# Substitutions in a minibinder against a bacterial FeoA domain

The target was a bacterial FeoA domain-containing protein, from a family associated with ferrous iron transport. Its binding site combined a face of β-strands with neighboring loops, and the binder was a helical protein of 77 residues.

Target sequence: MGKIEAAFHKRLKECPDQTVRLLVRVTGDISQATTRLTELGATVLRSFTLTDTVAVTCSGSTAAALLQEPWVQAIEEDRQVFTQSNGAENQGSSQGGKHDRNQDRVCTG

Starting binder: SELVELLIKLLKQFLENRGSNFEDLLEIFREIFEDEMSDEAISEIRQFIKRAKKGEVTISDVLDFFEKIIEYAKENQ

Co-folded model of the target and the binder:
């Protein structure tokens, strides 16, 4: 729905100097997008042309600034994903989006 | 081809759902390819699923893996 999940956006604002790994979903020409990402201070790791997504590392402040670009459709952290069997038996639930213990650990990693 | 387009659609849905349908994606993928791929490709898929169950796989790892499998499917279509 929105360009960015609210909890992640909050983390970027709280830790502007922290390096993050992003997936940036783009509109238009992906080659042009990678050039612009580099100009904005991100390090492009790889592009995924089939899904219009670019993997980058950048500072939290750079990540937040990408939200102002009209060609950026969405950003999200390149986080771990889990199958249901990882957590279904235990206490179940929300491992996928908030794998860490809570949001309060934003700047440590 | 129809197979490649289906795989790309599934991968886009994975991104749009922020990975919440990951297990379903893997099951559909296994069903489609289990009888049509080499033993080596099947072994790689099973190893990838095993890593995913251990929480050792990121979103970019999923994108990378599926793009390689889609390229394989294109060359064998």

At the start, binder helices 1 and 4 lay against the target's Leu50–Thr51 loop, with helix 4 also reaching target Leu23, Arg46 and Phe48. Binder residues 57–60 ran along target Asp78–Val81, and helix 2 met target Thr83 and Gln84.

Structures and binding effects alike were predicted from computer-generated interfaces, and none was measured. Each trial modified the parent sequence, meaning the best design up to that point. Below, residues belong to the binder unless assigned to the target.

## Trial 1: p.Glu16Met + p.Leu26Pro + p.Ala52Leu

Glu16 (helix 1) grazed target Arg25, Leu26 (helix 2) grazed target Thr83, and Ala52 (helix 3) brushed target Val81, Thr83 and Asn86. The substitutions were predicted to spare affinity, and the parent sequence stayed. Leu52 packed against target Val81 and Thr83, while Met16 and Pro26 made no lasting contact. The added packing brought no net benefit.

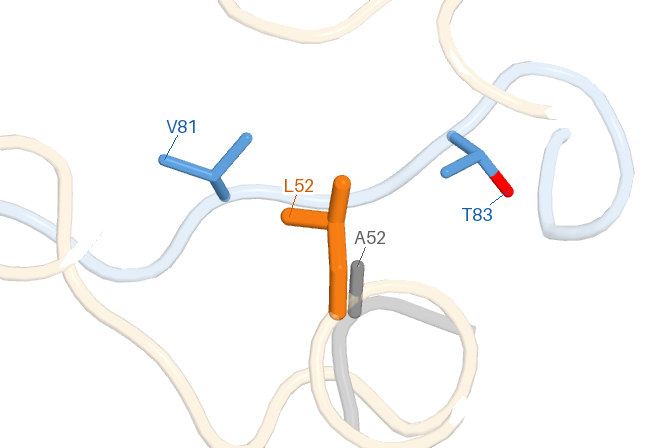
Close-up of p.Ala52Leu near target Val81 and Thr83, with the old side chain gray, the new one orange and target residues blue. The close-ups each come from a single predicted structure, whose polar contacts are dashed; the discussion ignores those that don't recur across predictions.

## Trial 2: p.Leu15Val + p.Arg18Gly + p.Asp39Glu

Leu15 (helix 1) rested on target Thr51, the backbone of loop residue Arg18 hydrogen-bonded to target Arg79, and Asp39 (helix 3) had no steady partner. The modelled interface was likely as good as that of the parent sequence, which was retained. Val15 and Gly18 preserved both contacts, probably because a smaller aliphatic group still reached the target and a backbone bond needs no side chain.

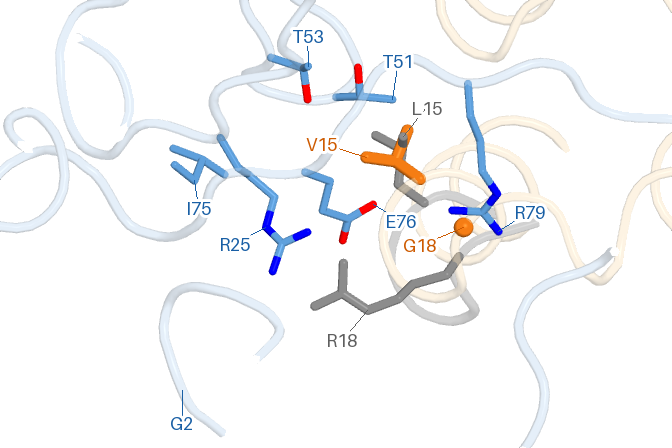
p.Arg18Gly and p.Leu15Val, with target residues including Thr51, Glu76 and Arg79.

## Trial 3: p.Lys12Arg + p.Phe22Ser + p.Asp64Phe

Lys12 (helix 1) skimmed target Leu50 and Thr51, Phe22 (helix 2) covered target Val81 and Thr83, and Asp64 (helix 4) formed a salt bridge with target Arg46. Once these substitutions were made, the predicted interaction was preserved, and none was kept. Arg12 hydrogen-bonded to the backbone of target Leu50, Ser22 met target Phe82, and Phe64 lay against target Arg46. These gains may have offset the loss of the salt bridges from both Asp64 and Glu67.

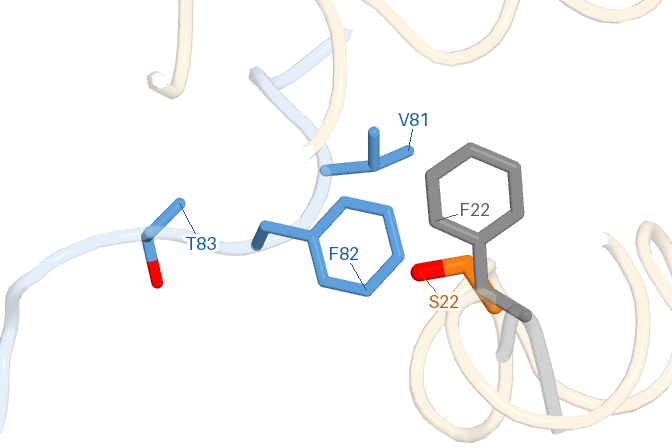
p.Phe22Ser beside target Val81, Phe82 and Thr83.

## Trial 4: p.Arg18Met + p.Glu23Ser + p.Leu63Met

Arg18 bonded through its backbone to target Arg79. Glu23 (helix 2) touched target Thr83 and hydrogen-bonded to the target's Gln84 backbone, while Leu63 (helix 4) sat on target Phe48 and Thr53. Binding was expected to stay level, so the parent sequence stood. Met18 moved to target Glu76, and flexible Met63 additionally reached target Leu23 and Thr51. Ser23 kept the hydrogen bond, suggesting that a short polar group sufficed there.

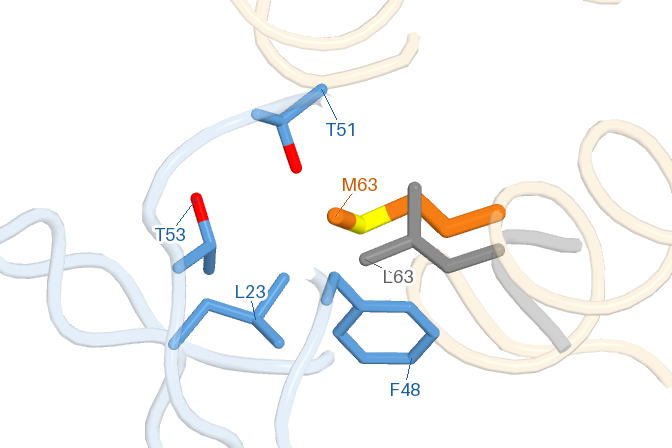
p.Leu63Met among target Leu23, Phe48, Thr51 and Thr53.

## Trial 5: p.Asp64Glu + p.Glu67Thr

Both helix 4 acids formed salt bridges with target Arg46, and Glu67 also lay on target Phe48 and Leu50. The pair was predicted to leave affinity intact and was not adopted. Glu64 maintained its bridge, whereas Thr67 touched only target Leu50. A second acid beside the arginine therefore seemed dispensable.

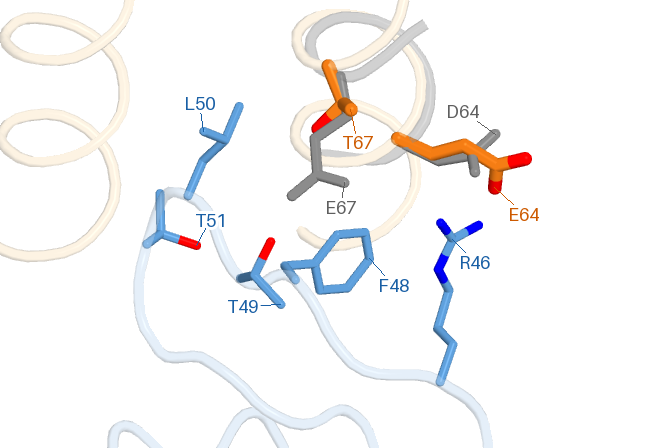
p.Glu67Thr and p.Asp64Glu near target Arg46, Phe48 and Leu50.

## Trial 6: p.Ile59Leu + p.Asp64Met

Ile59, at the start of helix 4, packed against target Leu23, Arg79 and Val81 and made backbone hydrogen bonds to target Asp78 and Arg79. Asp64 paired with target Arg46. The computed interface was about equal to that of the parent sequence, which remained. Leu59 kept the backbone bonds and shifted some packing from target Arg79 to Glu76. Met64 leaned on target Arg46, but both salt bridges vanished, so opposing effects may have cancelled.

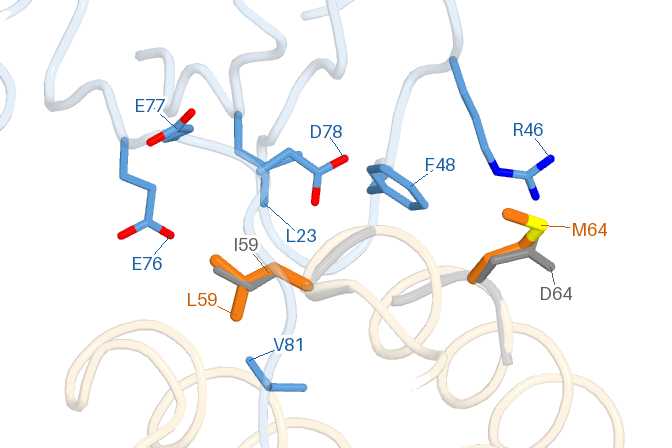
p.Ile59Leu and p.Asp64Met, with target residues including Leu23, Arg46, Glu76 and Val81.

## Trial 7: p.Lys12Arg + p.Glu16Arg + p.Glu23Asp

Lys12 and Glu16 only brushed the target, while Glu23 contacted target Thr83 and Gln84. With these substitutions, the predicted interaction was strengthened, and the variant became the parent sequence. Neither arginine made steady contact, and Asp23 reproduced the glutamate's packing and hydrogen bond. A shorter side chain may lose less freedom on binding, but the contacts did not explain the gain.

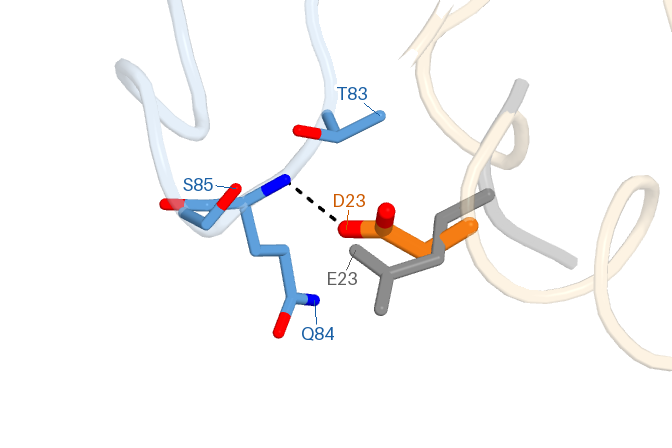
p.Glu23Asp beside target Thr83, Gln84 and Ser85.

## Trial 8: p.Leu15Val + p.Gly19Phe + p.Asp64Thr

Leu15 rested on target Thr51, loop residue Gly19 hardly reached target Val81, and Asp64 packed and paired with target Arg46. Binding was expected to increase, and all three were carried forward. Phe19 packed against target Leu23 and Glu76, Thr64 hydrogen-bonded to target Arg46, and Val15 kept its contact. Arg12 also bonded to the target's Leu50 backbone. Covering an exposed leucine with an aromatic ring plausibly helped, although that substitution was never isolated.

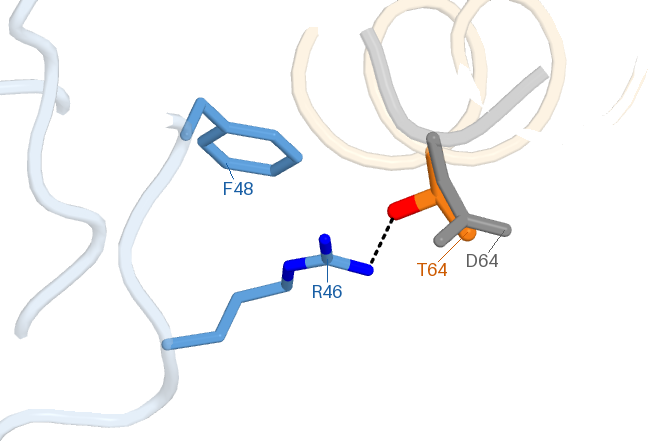
p.Asp64Thr near target Arg46 and Phe48.

## Trial 9: p.Ile45Val + p.Ile59Leu

Ile45 (helix 3) had no steady target contact, and Ile59 now packed against target Leu23 and Arg79 alongside its backbone bonds. The pair was predicted to boost affinity and entered the parent sequence. Leu59 added target Val81, Arg12 settled on target Thr51, and Asp23 hydrogen-bonded to target Thr83. Leucine's branching may have fitted this hydrophobic patch better. However, it had brought no net gain in trial 6, so its neighbors or Val45 may have mattered.

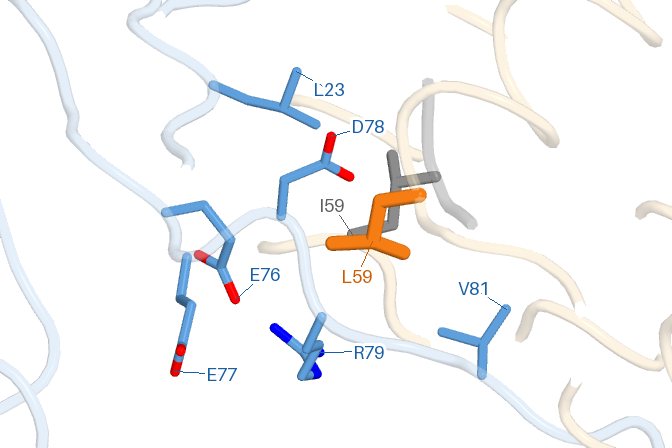
p.Ile59Leu with target residues including Leu23, Asp78, Arg79 and Val81.

## Trial 10: p.Ala52His + p.Thr58His

Ala52 packed on target Thr83 and shared a backbone hydrogen bond with it, while loop residue Thr58 lay on target Arg79. The modelled interface was likely worse, and the variant was dropped. His52 spread over target Val81–Thr83, and His58 over target Asp78–Gln80. Yet the backbone bond to target Thr83 disappeared, as did its contacts with Phe22 and its hydrogen bond with Asp23. The rings may have displaced the loop, though the cause was uncertain.

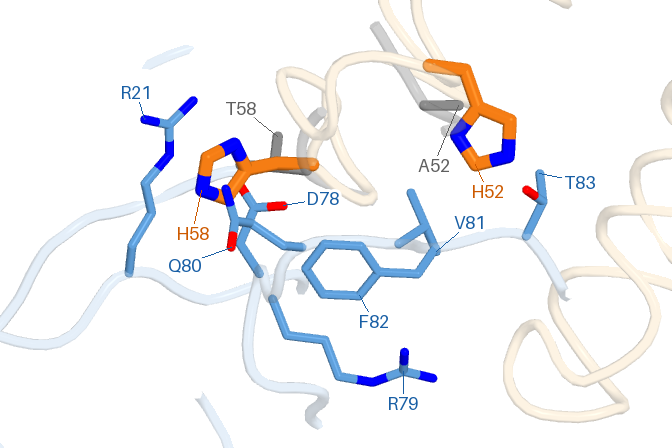
p.Thr58His and p.Ala52His along target Asp78 to Thr83.

## Trial 11: p.Arg18Gly + p.Asn21Asp

Arg18 now hydrogen-bonded to the backbone of target Gly2 and lay on target Ile4, while Asn21, in the same loop, had no steady partner. After these substitutions the predicted interaction was preserved, and the parent sequence was unchanged. Gly18 only grazed target Glu76 and Arg79, and Asp21 stayed free. Contacts with the target's N-terminus apparently contributed little.

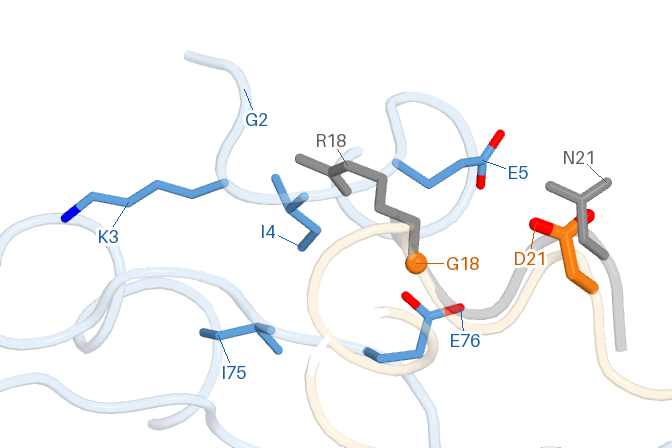
p.Arg18Gly and p.Asn21Asp, with target residues including Gly2, Ile4 and Glu76.

## Trial 12: p.Val4Ser + p.Phe14Tyr + p.Val62Ile

Val4 and Phe14 (helix 1) made no lasting target contact, and Val62 (helix 4) skimmed target Val81. Binding was expected to decrease, so the set was discarded. Ile62 packed on target Val81, Ser4 and Tyr14 stayed off the target, and Phe22 lost target Phe82. These small differences explained little, but the new hydroxyls may have disturbed the binder's own packing.

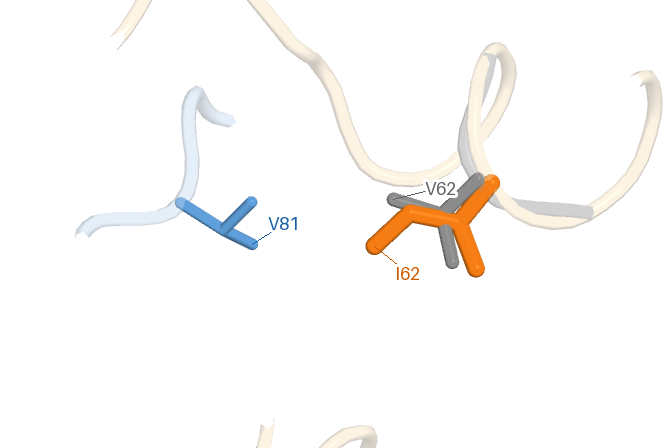
p.Val62Ile beside target Val81.

## Trial 13: p.Arg12Thr + p.Arg18Thr + p.Leu59Trp

Arg12 held the target's Leu50 backbone and Thr51, Arg18 touched target Gly2 and Ile4, and Leu59 packed on target Leu23, Arg79 and Val81. The substitutions were predicted to compromise affinity severely and were rejected. Both threonines lost steady contact, and Trp59 kept its backbone bonds but left target Leu23. Since Arg18 had seemed dispensable, the likelier causes were the lost reach at position 12 and an oversized ring at 59.

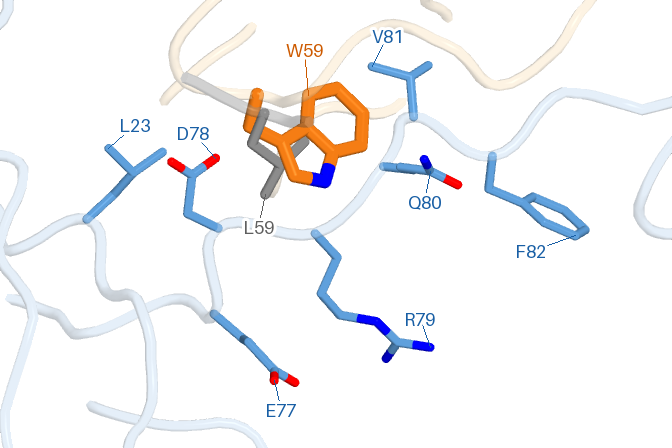
p.Leu59Trp with target residues including Leu23, Arg79 and Val81.

## Trial 14: p.Ala52Val + p.Lys54Met

Ala52 packed and bonded with target Thr83, and Lys54 (helix 3) brushed target Phe82. The computed interface likely matched that of the parent sequence, which was kept. Val52 packed on target Phe82 and Thr83 and made a backbone bond to target Asn86, while Met54 had no steady partner. Several losses from trial 10 recurred here without penalty, suggesting that they alone had not caused that decline.

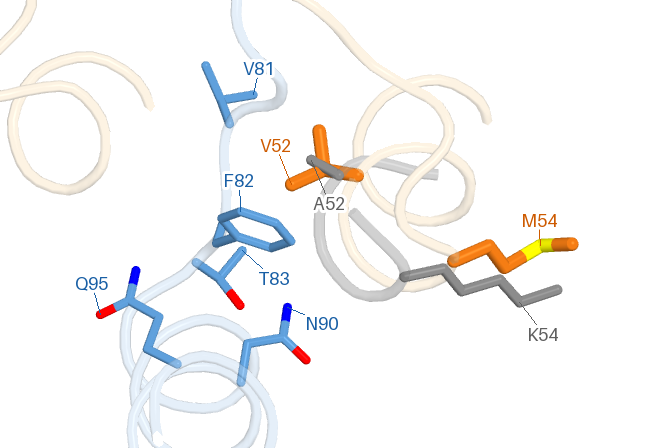
p.Ala52Val and p.Lys54Met, with target residues including Val81, Phe82 and Thr83.

## Trial 15: p.Val15Ala + p.Arg18Met + p.Leu59Ile

Val15 rested on target Thr51, Arg18 reached the target's N-terminus, and Leu59 spanned target Leu23, Arg79 and Val81. Once these were replaced, the predicted interaction was greatly undermined, and the variant was set aside. Ala15 still touched target Thr51, but Arg12 no longer did. Met18 took over target Glu76 from Phe19, and Ile59 lost target Val81. Thinner packing at several points probably added up.

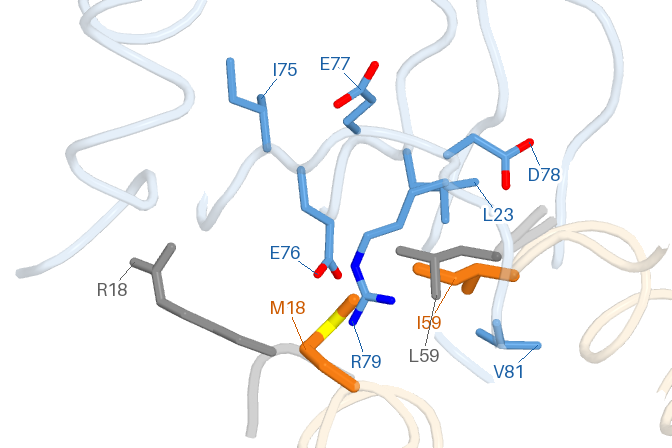
p.Leu59Ile and p.Arg18Met, with target residues including Leu23, Glu76 and Val81.

## Trial 16: p.Leu11Thr + p.Arg12His

Both helix 1 residues packed on target Thr51, and Arg12 also hydrogen-bonded to the target's Leu50 backbone. Binding was expected to fall, and neither substitution was kept. Thr11 and His12 made the same contacts, leaving the decline unexplained. Threonine's smaller nonpolar surface and weaker helix preference were possible contributors.

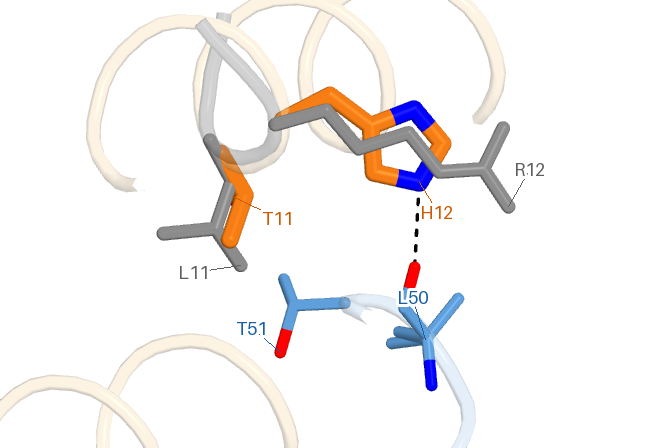
p.Arg12His and p.Leu11Thr beside target Leu50 and Thr51.

## Trial 17: p.Asp23Leu + p.Gly55Ile + p.Thr64Val

Asp23 hydrogen-bonded to target Thr83 and Gln84, loop residue Gly55 grazed target Gln80–Phe82, and Thr64 hydrogen-bonded to target Arg46. The substitutions were predicted to weaken affinity and were not retained. Leu23 touched only target Thr83, Ile55 met target Gln80 and Phe82, and Val64 lay on target Arg46 and Phe48. Nonpolar residues at 64 had been tolerated earlier, which pointed toward the lost bonds at 23 or strain from replacing the flexible glycine.

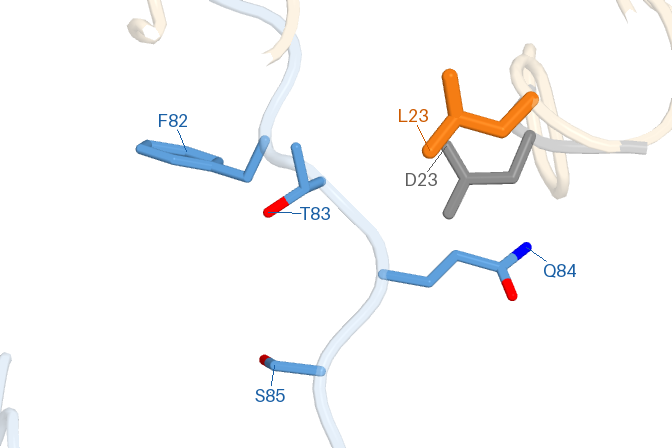
p.Asp23Leu near target Phe82, Thr83, Gln84 and Ser85.

## Trial 18: p.Arg18Leu + p.Lys53His

Arg18 contacted target Gly2 and Ile4, and Lys53 (helix 3) lay on target Thr83. The modelled interface was likely poorer than that of the parent sequence, which stayed. Leu18 made a backbone bond to target Arg79, His53 merely brushed target Thr83 and Asn86, and Asp23 stopped packing on target Gln84. Given the earlier tolerance at position 18, losing lysine's long side chain was a plausible cause.

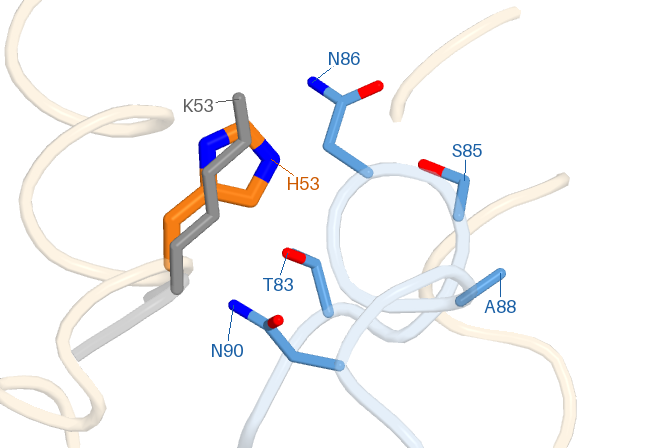
p.Lys53His with target residues including Thr83, Ser85 and Asn86.

## Trial 19: p.Arg12Trp + p.Arg18Met + p.Lys54Thr

Arg12 gripped the target's Leu50–Thr51 loop, Arg18 touched its N-terminus, and Lys54 skimmed target Phe82. With these substitutions, the predicted interaction was badly undermined, and the variant was dropped. The binder shifted position, with Trp12 reaching target Arg25 and Thr53, while Met18 and Thr54 made little or no contact. Leu11 and Val15 lost target Thr51, and Phe19 lost target Leu23. The bulky indole may have levered helix 1 out of place.

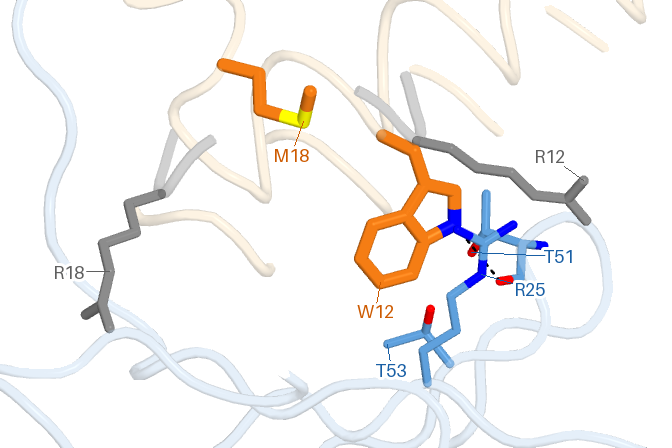
p.Arg18Met and p.Arg12Trp near target Arg25, Thr51 and Thr53, with the old binder laid onto the new pose.

## The final design

The best design came from trial 9 and carried p.Lys12Arg + p.Leu15Val + p.Glu16Arg + p.Gly19Phe + p.Glu23Asp + p.Ile45Val + p.Ile59Leu + p.Asp64Thr. It was predicted to bind far better than the starting binder, through a confidently modelled interface.

Final binder: SELVELLIKLLRQFVRNRFSNFDDLLEIFREIFEDEMSDEAISEVRQFIKRAKKGEVTLSDVLTFFEKIIEYAKENQ

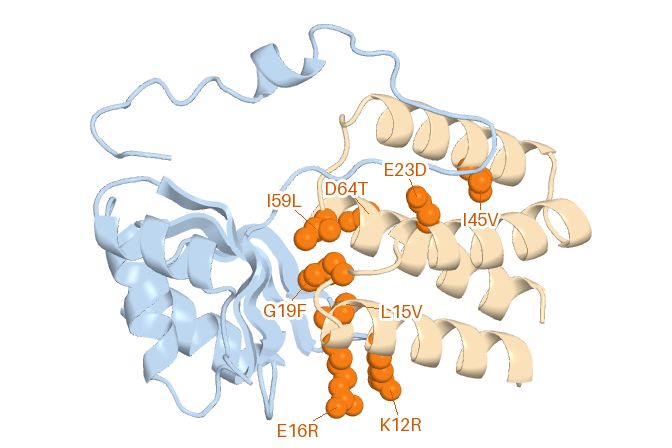
The whole final complex, with the target pale blue, the binder pale orange and side chains that differ from the start as orange spheres.

## What this target wants from a binder

The predictions favored a central grip in which the backbones of Val57, Leu59 and Ser60 hydrogen-bonded to target Asp78, Arg79 and Val81. Around it they favored nonpolar packing, with leucine at 59 spanning target Leu23 and Val81, an aromatic ring at 19 over target Leu23, and Leu63 on target Phe48.

The target's Leu50–Thr51 loop was best served by aliphatic residues at 8, 11, 15 and 70, with arginine at 12 bonding to its backbone. Target Thr83 and Gln84 suited a short polar residue at 23, with Lys53 alongside. Target Arg46 needed no salt bridge, and threonine at 64 sufficed.

The predictions disfavored variants with tryptophan at 12 or 59, smaller side chains at 11 or (below valine) at 15, histidines at 52 and 58 or at 53, and nonpolar residues at 23 and 55. Because every substitution was tested in combination, each of these preferences remained an inference.